# Editing a minibinder against an HI0074 family protein

The target is an HI0074 family nucleotidyltransferase substrate binding protein from Bacteroidales.

Target sequence: MEQDIRWLQRYDSFHRACSRVLELTESNRRPQDLSELEMEGLVQRFEYTFELAWKVLQDFLRYKGYEDISGPNPVLQKAFEDGLLSNHDSWRRMAKARNTTSHTYNEGEAGEIVVKIYDEYSNLLKQLDNRLSKEQQKMNNNLDSLCTV

Starting binder: MPSRKQRIRREMAELIRSAPPASLFSVTEDGDRYTIEITGPPDDPLVALLRSYAEGFAAVLGDGDDEDEDLLEFAEELYERLRRILRRVRRRAR

Predicted structure:
């Protein structure tokens, strides 16, 4: 109500979450170096980062006027159509992997997901972070223009 | 009556406070809000896991009074997952 623009607030959360995934995947530590607890932690970071990803996209699309869009797959589809995402098949595979962790999730499946987070999913999340950073900069530049001394 | 969001926050805070070793955490209650500060060594795998859960839980629920049904359901999933992990950790420590 008196808050800043909603998608910008959610983007801050997504950006921080994405950074916590990349801290590990861009380090010199490899999937085989991770303990059981470290694998559980990375999968959990991936899970909430993905949840925030589709929620920030939903908030962004609503800010642009698409208010009747709900659920991860419809949001991802519209984001692809609008050019916010460039790898739709990869994003749908990632969404399917996230759905698997919500229903059944054991230690063996954690290891397989960790490899995919390192090799594919972290790059998709990073690409979205970069794309939304550009949208944020556009809004900050507009604010700077209005407040030019 | 506490809201669903407030109950979930309280349950997660209590779960983290009960994690061994308990000296690695402080939990501050301010009205209906819980703040969890984790002071243990950052390279301890259990400390890192609990920090990650606390950060993710806070990111998902946020500080406001607004309730997002999708994110509340996910927060409950996070709680149940952490509870199972901590139970497993306690069994292996015996």
């Amino acid at each position: 109500m008196e808050q800043d623009i909603r998608w910008l607030q959610r983007y801050d959360s997504f950006h921080r979450a994405c950074s916590r995934v990349l801290e590990l995947t861009e380090s010199n530590r490899r999937p085989q170096d991770l303990s059981e607890l470290e694998m559980e932690g990375l999968v959990q970071r991936f899970e909430y980062t993905f949840e925030l990803a589709w929620k920030v996209l939903q908030d962004f699309l609503r800010y642009k006027g698409y208010e009747d869009i709900s659920g991860p797959n419809p949001v991802l589809q519209k984001a692809f159509e609008d050019g916010l995402l460039s790898n739709h098949d990869s994003w749908r595979r990632m969404a399917k992997a996230r759905n698997t962790t919500s229903h059944t999730y054991n230690e063996g499946e954690a290891g397989e997901i960790v490899v995919k987070i390192y090799d594919e999913y972290s790059n998709l999340l990073k690409q979205l972070d970069n794309r939304l950073s550009k949208e944020q900069q556009k809004m900050n530049n507009n604010l700077d223009s209005l407040c030019t001394v | 009556m506490p809201s669903r969001k407030q109950r979930i926050r309280r349950e997660m805070a209590e779960l983290i406070r009960s994690a061994p070793p308990a000296s690695l955490f402080s939990v501050t209650e301010d009205g209906d809000r819980y703040t969890i500060e984790i002071t243990g060594p950052p390279d301890d795998p259990l400390v890192a896991l609990l920090r990650s859960y606390a950060e993710g839980f806070a990111a998902v629920l946020g500080d406001g009074d607004d309730e997002d049904e999708d994110l509340l359901e996910f927060a409950e999933e996070l709680y149940e997952r952490l509870r199972r992990i901590l139970r497993r950790v306690r069994r292996r420590a015996r």

All structures and binding outcomes here were computed, and none were measured.

## 1. Leu78→Gln

Leu78, on binder helix 3, only grazed the target's Gln44. There was reason to expect stronger binding from this edit, and the variant became the template, the design to be edited next. Gln78 hydrogen-bonded to target Gln44 and Glu47, and binder Arg81 gained a hydrogen bond to target Tyr105. An amide probably suited this polar patch better than a hydrocarbon.

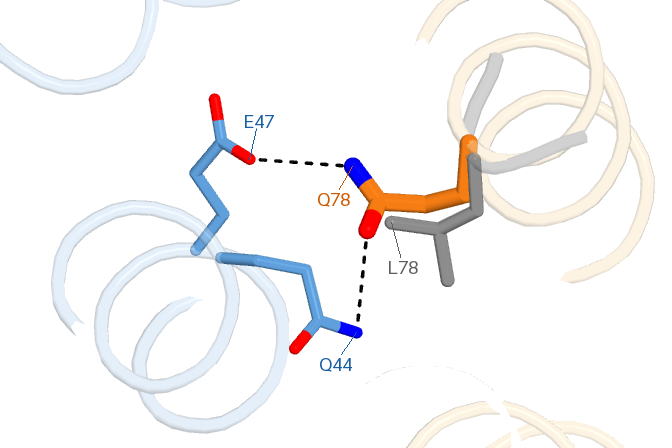
Leu78→Gln beside target Gln44 and Glu47, with the old side chain gray, the new one orange and target residues blue. Dashes in these pictures mark polar contacts in a single prediction; the text follows the consensus of the predictions, so the two can differ.

## 2. Tyr53→Lys

Tyr53, on binder helix 2, rested against target Gln44. Carrying lysine there, the binder was probably weaker than the template, which was kept. Lys53 touched target Gln44 and Tyr48, but binder Ser52 and Gln78 lost their hydrogen bonds to Gln44. Losing these without replacement may have been the cost.

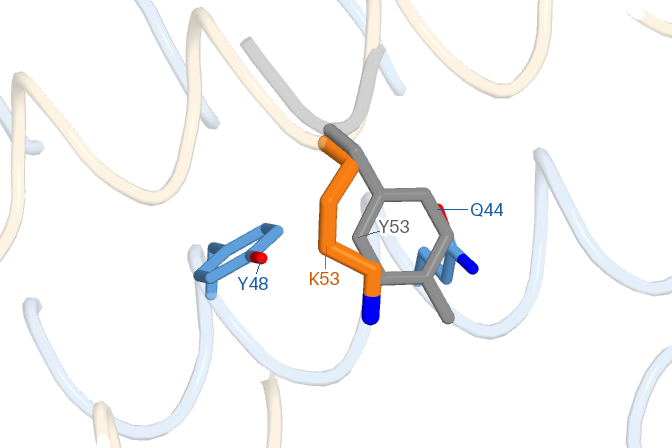
Tyr53→Lys with target Gln44 and Tyr48.

## 3. Leu82→Asn

Leu82, on binder helix 3, had no lasting contact with the target. For this edit, predicted binding was higher, and the variant became the template. Asn82 and the backbone of binder Leu49 hydrogen-bonded to target Gln44, while binder Ser52 lost its bonds to that residue and Tyr53 its packing. Binder Val60 and Glu77 also gained interactions with target Leu52 and Ser102, respectively. Again, offering Gln44 an amide seemed to help.

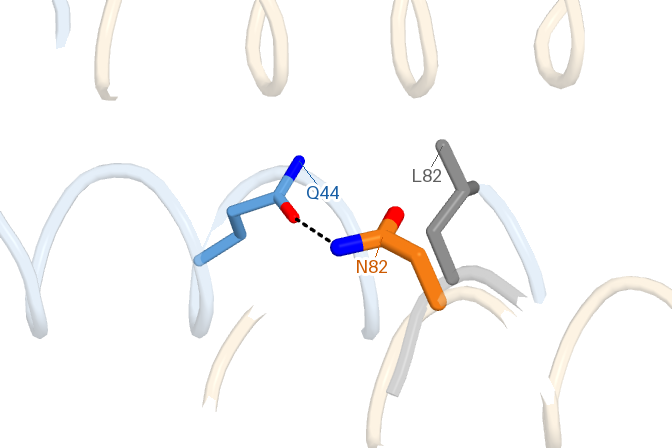
Leu82→Asn with target Gln44.

## 4. Phe74→Val

Phe74, on binder helix 3, lay against target Glu47, Tyr48, Glu51 and Arg98. Valine was expected to make binding neither stronger nor weaker, so the template stayed. Val74 reached only Tyr48 and Glu51. Gains elsewhere, such as binder Val60 meeting target Tyr48, may have offset the missing ring.

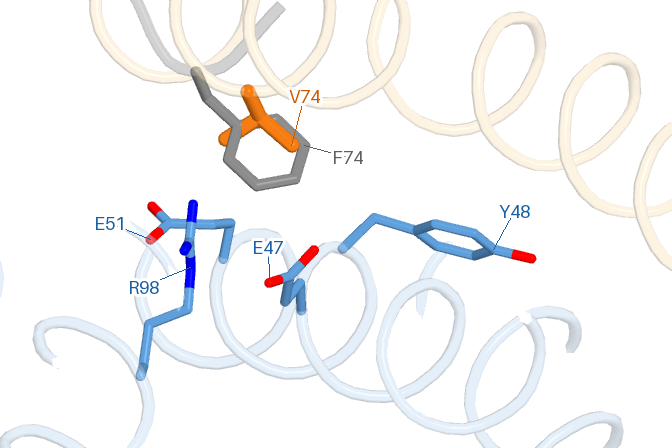
Phe74→Val with target Glu47, Tyr48, Glu51 and Arg98.

## 5. Arg92→Asp

Arg92, near the end of binder helix 3, formed a salt bridge with target Glu36. With aspartate, the binder probably bound much like the template, and the edit was dropped. Both this bridge and binder Arg88's bridge to Glu36 disappeared, suggesting that they contributed little.

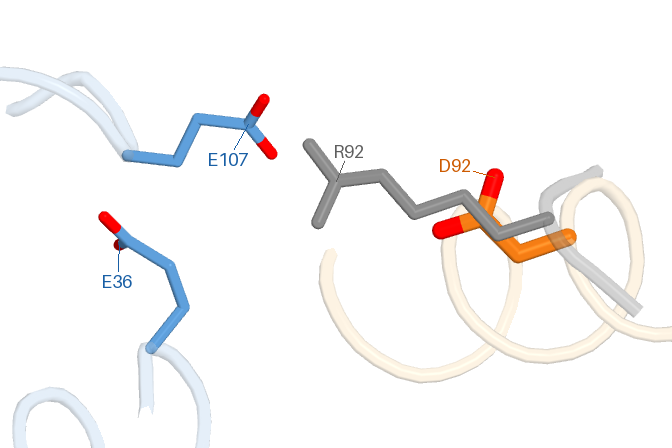
Arg92→Asp with target Glu36 and Glu107.

## 6. Leu71→Asp

Leu71, early in binder helix 3, leaned on target Lys55. Modelled binding held steady, and the template was kept. Asp71 formed a salt bridge with the lysine, perhaps only repaying the lost packing and the cost of drawing charges out of water.

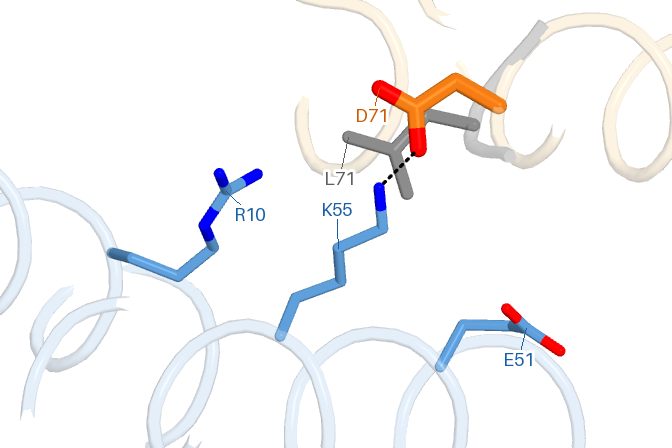
Leu71→Asp with target Arg10, Glu51 and Lys55.

## 7. Met12→Phe + Glu37→Val + Phe74→Val

Binder Met12 (helix 1) and Glu37 (strand 2) made no consistent target contact, while Phe74 touched target Glu47, Tyr48, Glu51 and Arg98. Binding was expected to be about the same, and these edits were set aside. Phe12 and Val37 stayed off the interface and Val74 kept Tyr48 and Glu51, so the variant resembled Phe74→Val alone.

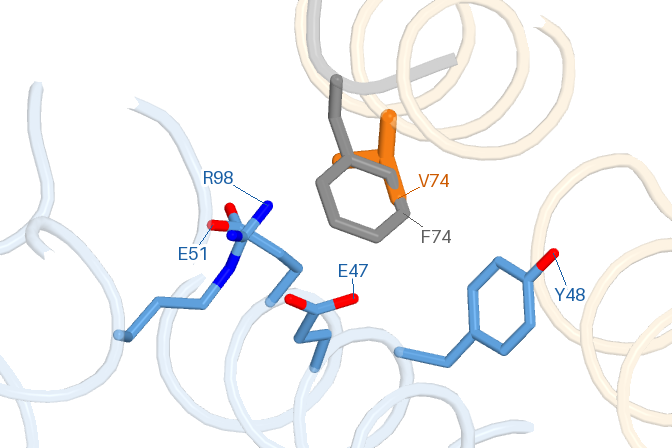
Phe74→Val in this variant, with target Glu47, Tyr48, Glu51 and Arg98.

## 8. Pro45→Tyr

Pro45, at the start of binder helix 2, sat against target Leu37 and Glu38. Carrying tyrosine, the binder was predicted to be far weaker than the template, which stayed. Tyr45 touched the same residues, so the contacts did not explain the drop. Proline often suits the first turn of a helix, and its compact, rigid shape may have mattered.

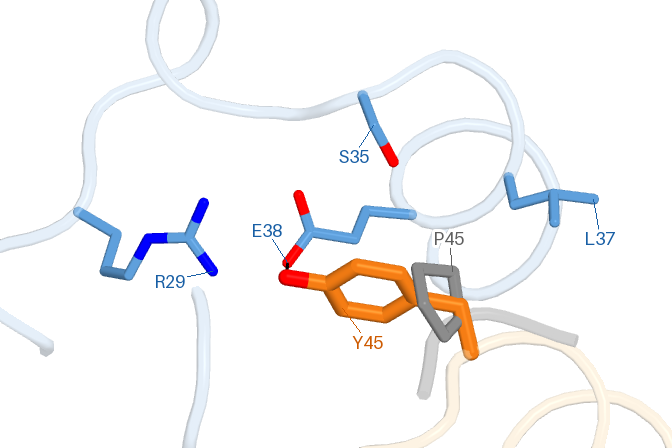
Pro45→Tyr with target Arg29, Ser35, Leu37 and Glu38.

## 9. Ile85→Phe + Arg88→Met + Arg92→Phe

On binder helix 3, Ile85 touched target Glu40, Arg88 formed salt bridges with target Glu36 and Glu40, and Arg92 also paired with Glu36. For these edits, computed binding was far lower, and none was kept. Phe85 touched target Leu37 and Glu40, while Met88 and Phe92 only brushed Glu36. Extra bulk at 85 or nonpolar groups facing acidic residues could have been responsible, but the variant did not separate them.

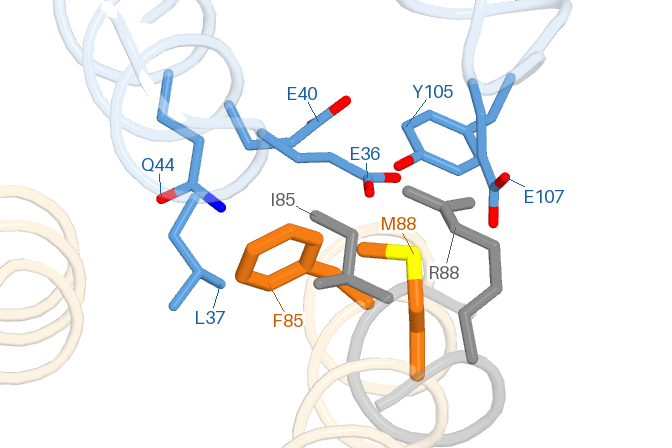
Ile85→Phe + Arg88→Met with target Glu36, Leu37, Glu40, Gln44, Tyr105 and Glu107.

## 10. Arg81→Met

Arg81, midway along binder helix 3, formed salt bridges with target Glu40 and Glu47, hydrogen-bonded to the backbone of target Thr101 and touched Tyr105. There was reason to expect little change in binding from methionine, and the template stayed. Met81 only skimmed Glu47 and Thr101, so the arginine's network apparently brought little net benefit.

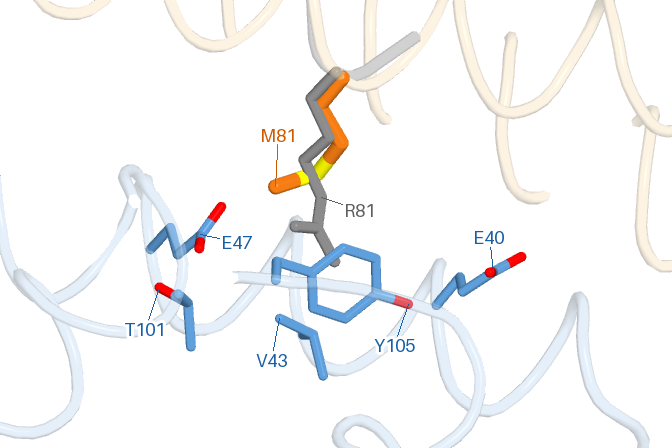
Arg81→Met with target Glu40, Val43, Glu47, Thr101 and Tyr105.

## 11. Leu24→Asn

Leu24, in a binder loop, had no regular partner on the target. With asparagine, the binder was predicted to match the template, and the edit was dropped. Asn24 found no partner either, which likely explained the result, although binder Glu77 lost its hydrogen bond to target Ser102.

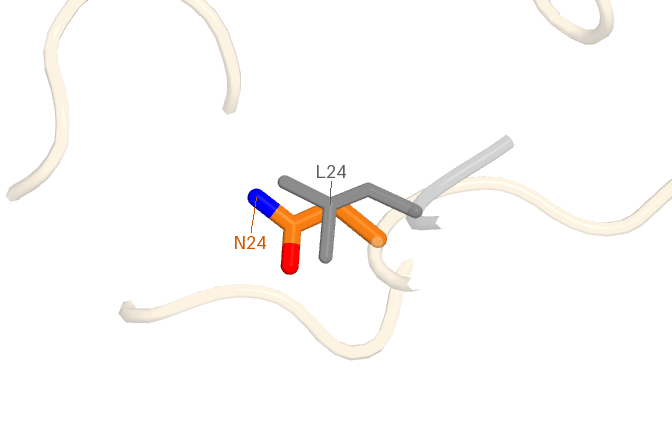
Leu24→Asn, with no target residue near enough to draw.

## 12. Pro45→Arg

Binder Pro45 lay against target Leu37 and Glu38. For arginine, predicted binding was lower, and the template was kept. Arg45 retained those contacts and added target Ser35, so contacts again gave no explanation. Together with the tyrosine result, this hinted that the helix start preferred proline to a large side chain.

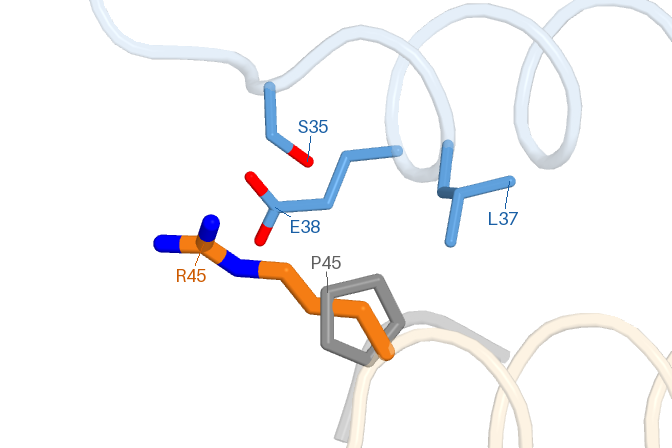
Pro45→Arg with target Ser35, Leu37 and Glu38.

## 13. Ile85→Tyr

Binder Ile85 rested on target Glu40. Tyrosine was expected to weaken binding and was not kept. Tyr85 also reached target Leu37, but contacts along binder helix 2 shifted: Pro45 left target Glu38, Val60 left target Leu52, and Leu49 lost its backbone bond to target Gln44. That bond also vanished in the variant containing Phe85, suggesting that a ring here disturbed how the helices sat.

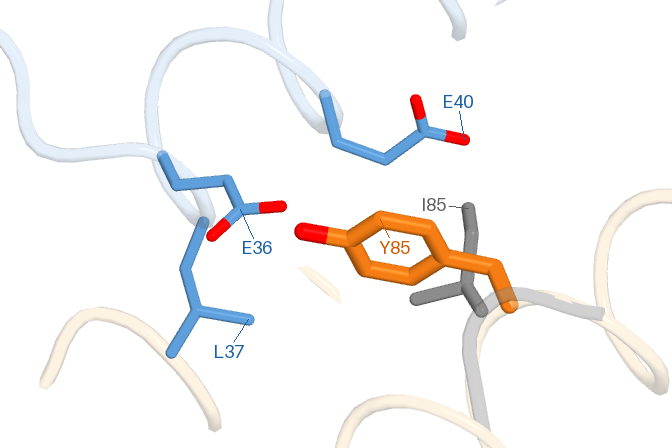
Ile85→Tyr with target Glu36, Leu37 and Glu40.

## 14. Arg81→Glu

Binder Arg81 paired with target Glu40 and Glu47 and contacted Thr101 and Tyr105. With the charge reversed, the binder was modelled as much the same in strength, and the template stayed. Glu81 lost those interactions and sat near the like charge of Glu47. Water may have screened this site enough to accommodate either charge.

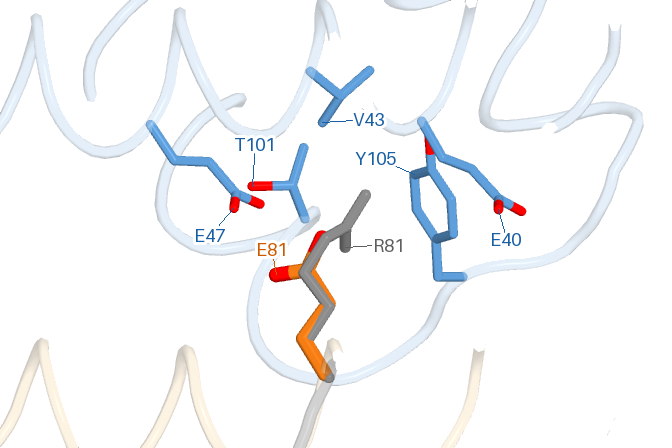
Arg81→Glu with target Glu40, Val43, Glu47, Thr101 and Tyr105.

## 15. Arg88→Glu

Binder Arg88 formed salt bridges with target Glu36 and Glu40. For this edit, computed binding was steady, and the template was unchanged. Glu88 gave up the bridges and merely grazed target Tyr105, so they too seemed dispensable.

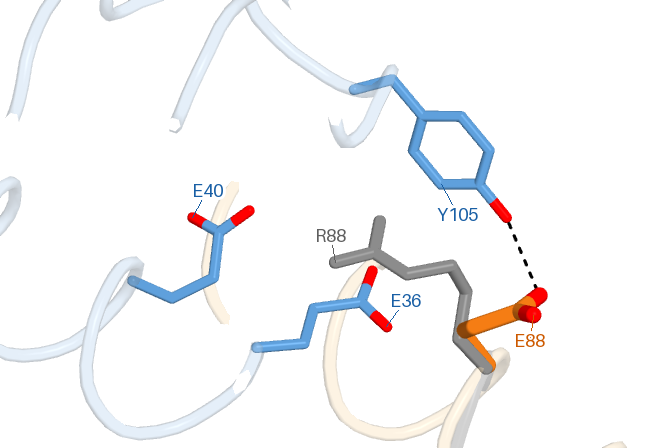
Arg88→Glu with target Glu36, Glu40 and Tyr105.

## 16. Leu71→Asn + Gln78→Tyr + Val89→Gln

On binder helix 3, Leu71 touched target Lys55, Gln78 hydrogen-bonded to target Glu47, and Val89 touched target Leu37. There was reason to expect much weaker binding from these edits, and they were discarded. Asn71 hydrogen-bonded to Lys55, Gln89 still met Leu37, and Tyr78 traded the Glu47 bond for packing against target Gln44 and Tyr48. Losing the amide at 78 was a plausible cause, as was placing a polar group against Leu37, but neither was tested alone.

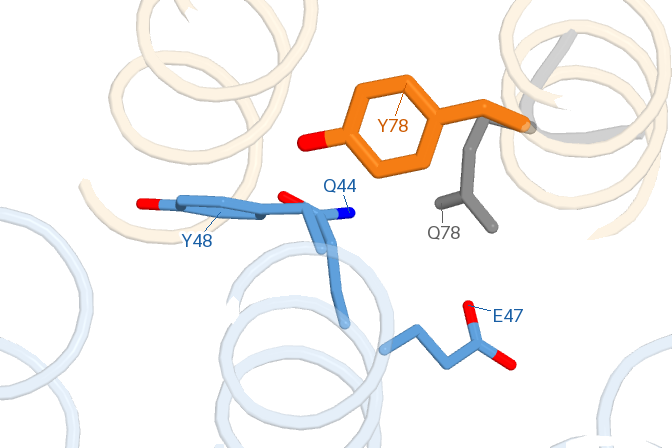
Gln78→Tyr with target Gln44, Glu47 and Tyr48.

## 17. Arg17→Ile + Ser52→Ala + Phe74→Val

Binder Arg17 (helix 1) had no stable target contact, Ser52 (helix 2) lightly touched target Gln44, Arg45 and Tyr48, and Phe74 lay against target Glu47, Tyr48, Glu51 and Arg98. Carrying these edits, the binder was predicted to be stronger, and it became the template. Ile17 stayed off the interface and Val74 kept only Glu51. Ala52 nestled against target Gly41 and Arg45, and binder Glu55 gained a salt bridge to Arg45, although binder Arg51 came near the like charges of target Arg20 and Arg45. Since Phe74→Val alone had been neutral, alanine's close fit was a plausible explanation, but no variant isolated it.

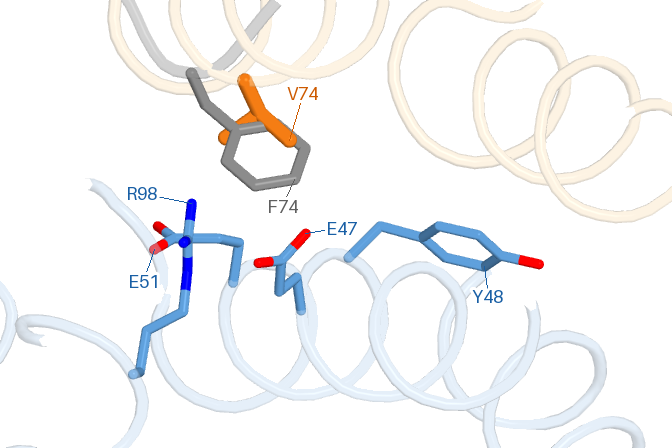
Phe74→Val from this combination, with target Glu47, Tyr48, Glu51 and Arg98.

## What this target wants from a binder

The best design was variant 17, predicted to bind far more strongly than the start. It carried Arg17→Ile + Ser52→Ala + Phe74→Val + Leu78→Gln + Leu82→Asn.

Final binder: MPSRKQRIRREMAELIISAPPASLFSVTEDGDRYTIEITGPPDDPLVALLRAYAEGFAAVLGDGDDEDEDLLEVAEEQYERNRRILRRVRRRAR

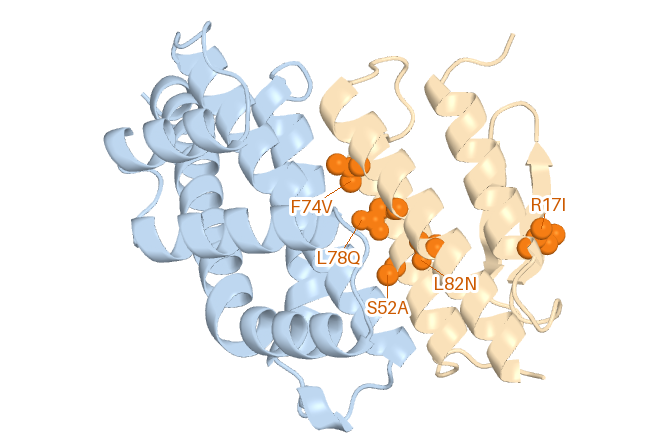
The final complex, with the target pale blue, the binder pale orange and side chains that differ from the start as orange spheres.

Binder helices 2 and 3 carried most of the interface. The predictions most clearly favored amides at binder positions 78 and 82, hydrogen-bonding to target Glu47 and Gln44. They also favored keeping Pro45 against target Leu37, Ile85 against target Glu40, and tyrosine over lysine at 53. A small alanine at 52, facing target Gly41, was favored only as part of a combination.

Binder positions 71, 74, 81, 88 and 92 tolerated the single edits tried, including charge reversal at the last three, so a salt bridge was a poor guide to importance. The predictions argued against large side chains at 45 and aromatic rings at 85. They also disfavored making 85, 88 and 92 bulky and nonpolar together, and combining tyrosine at 78 with amides at 71 and 89.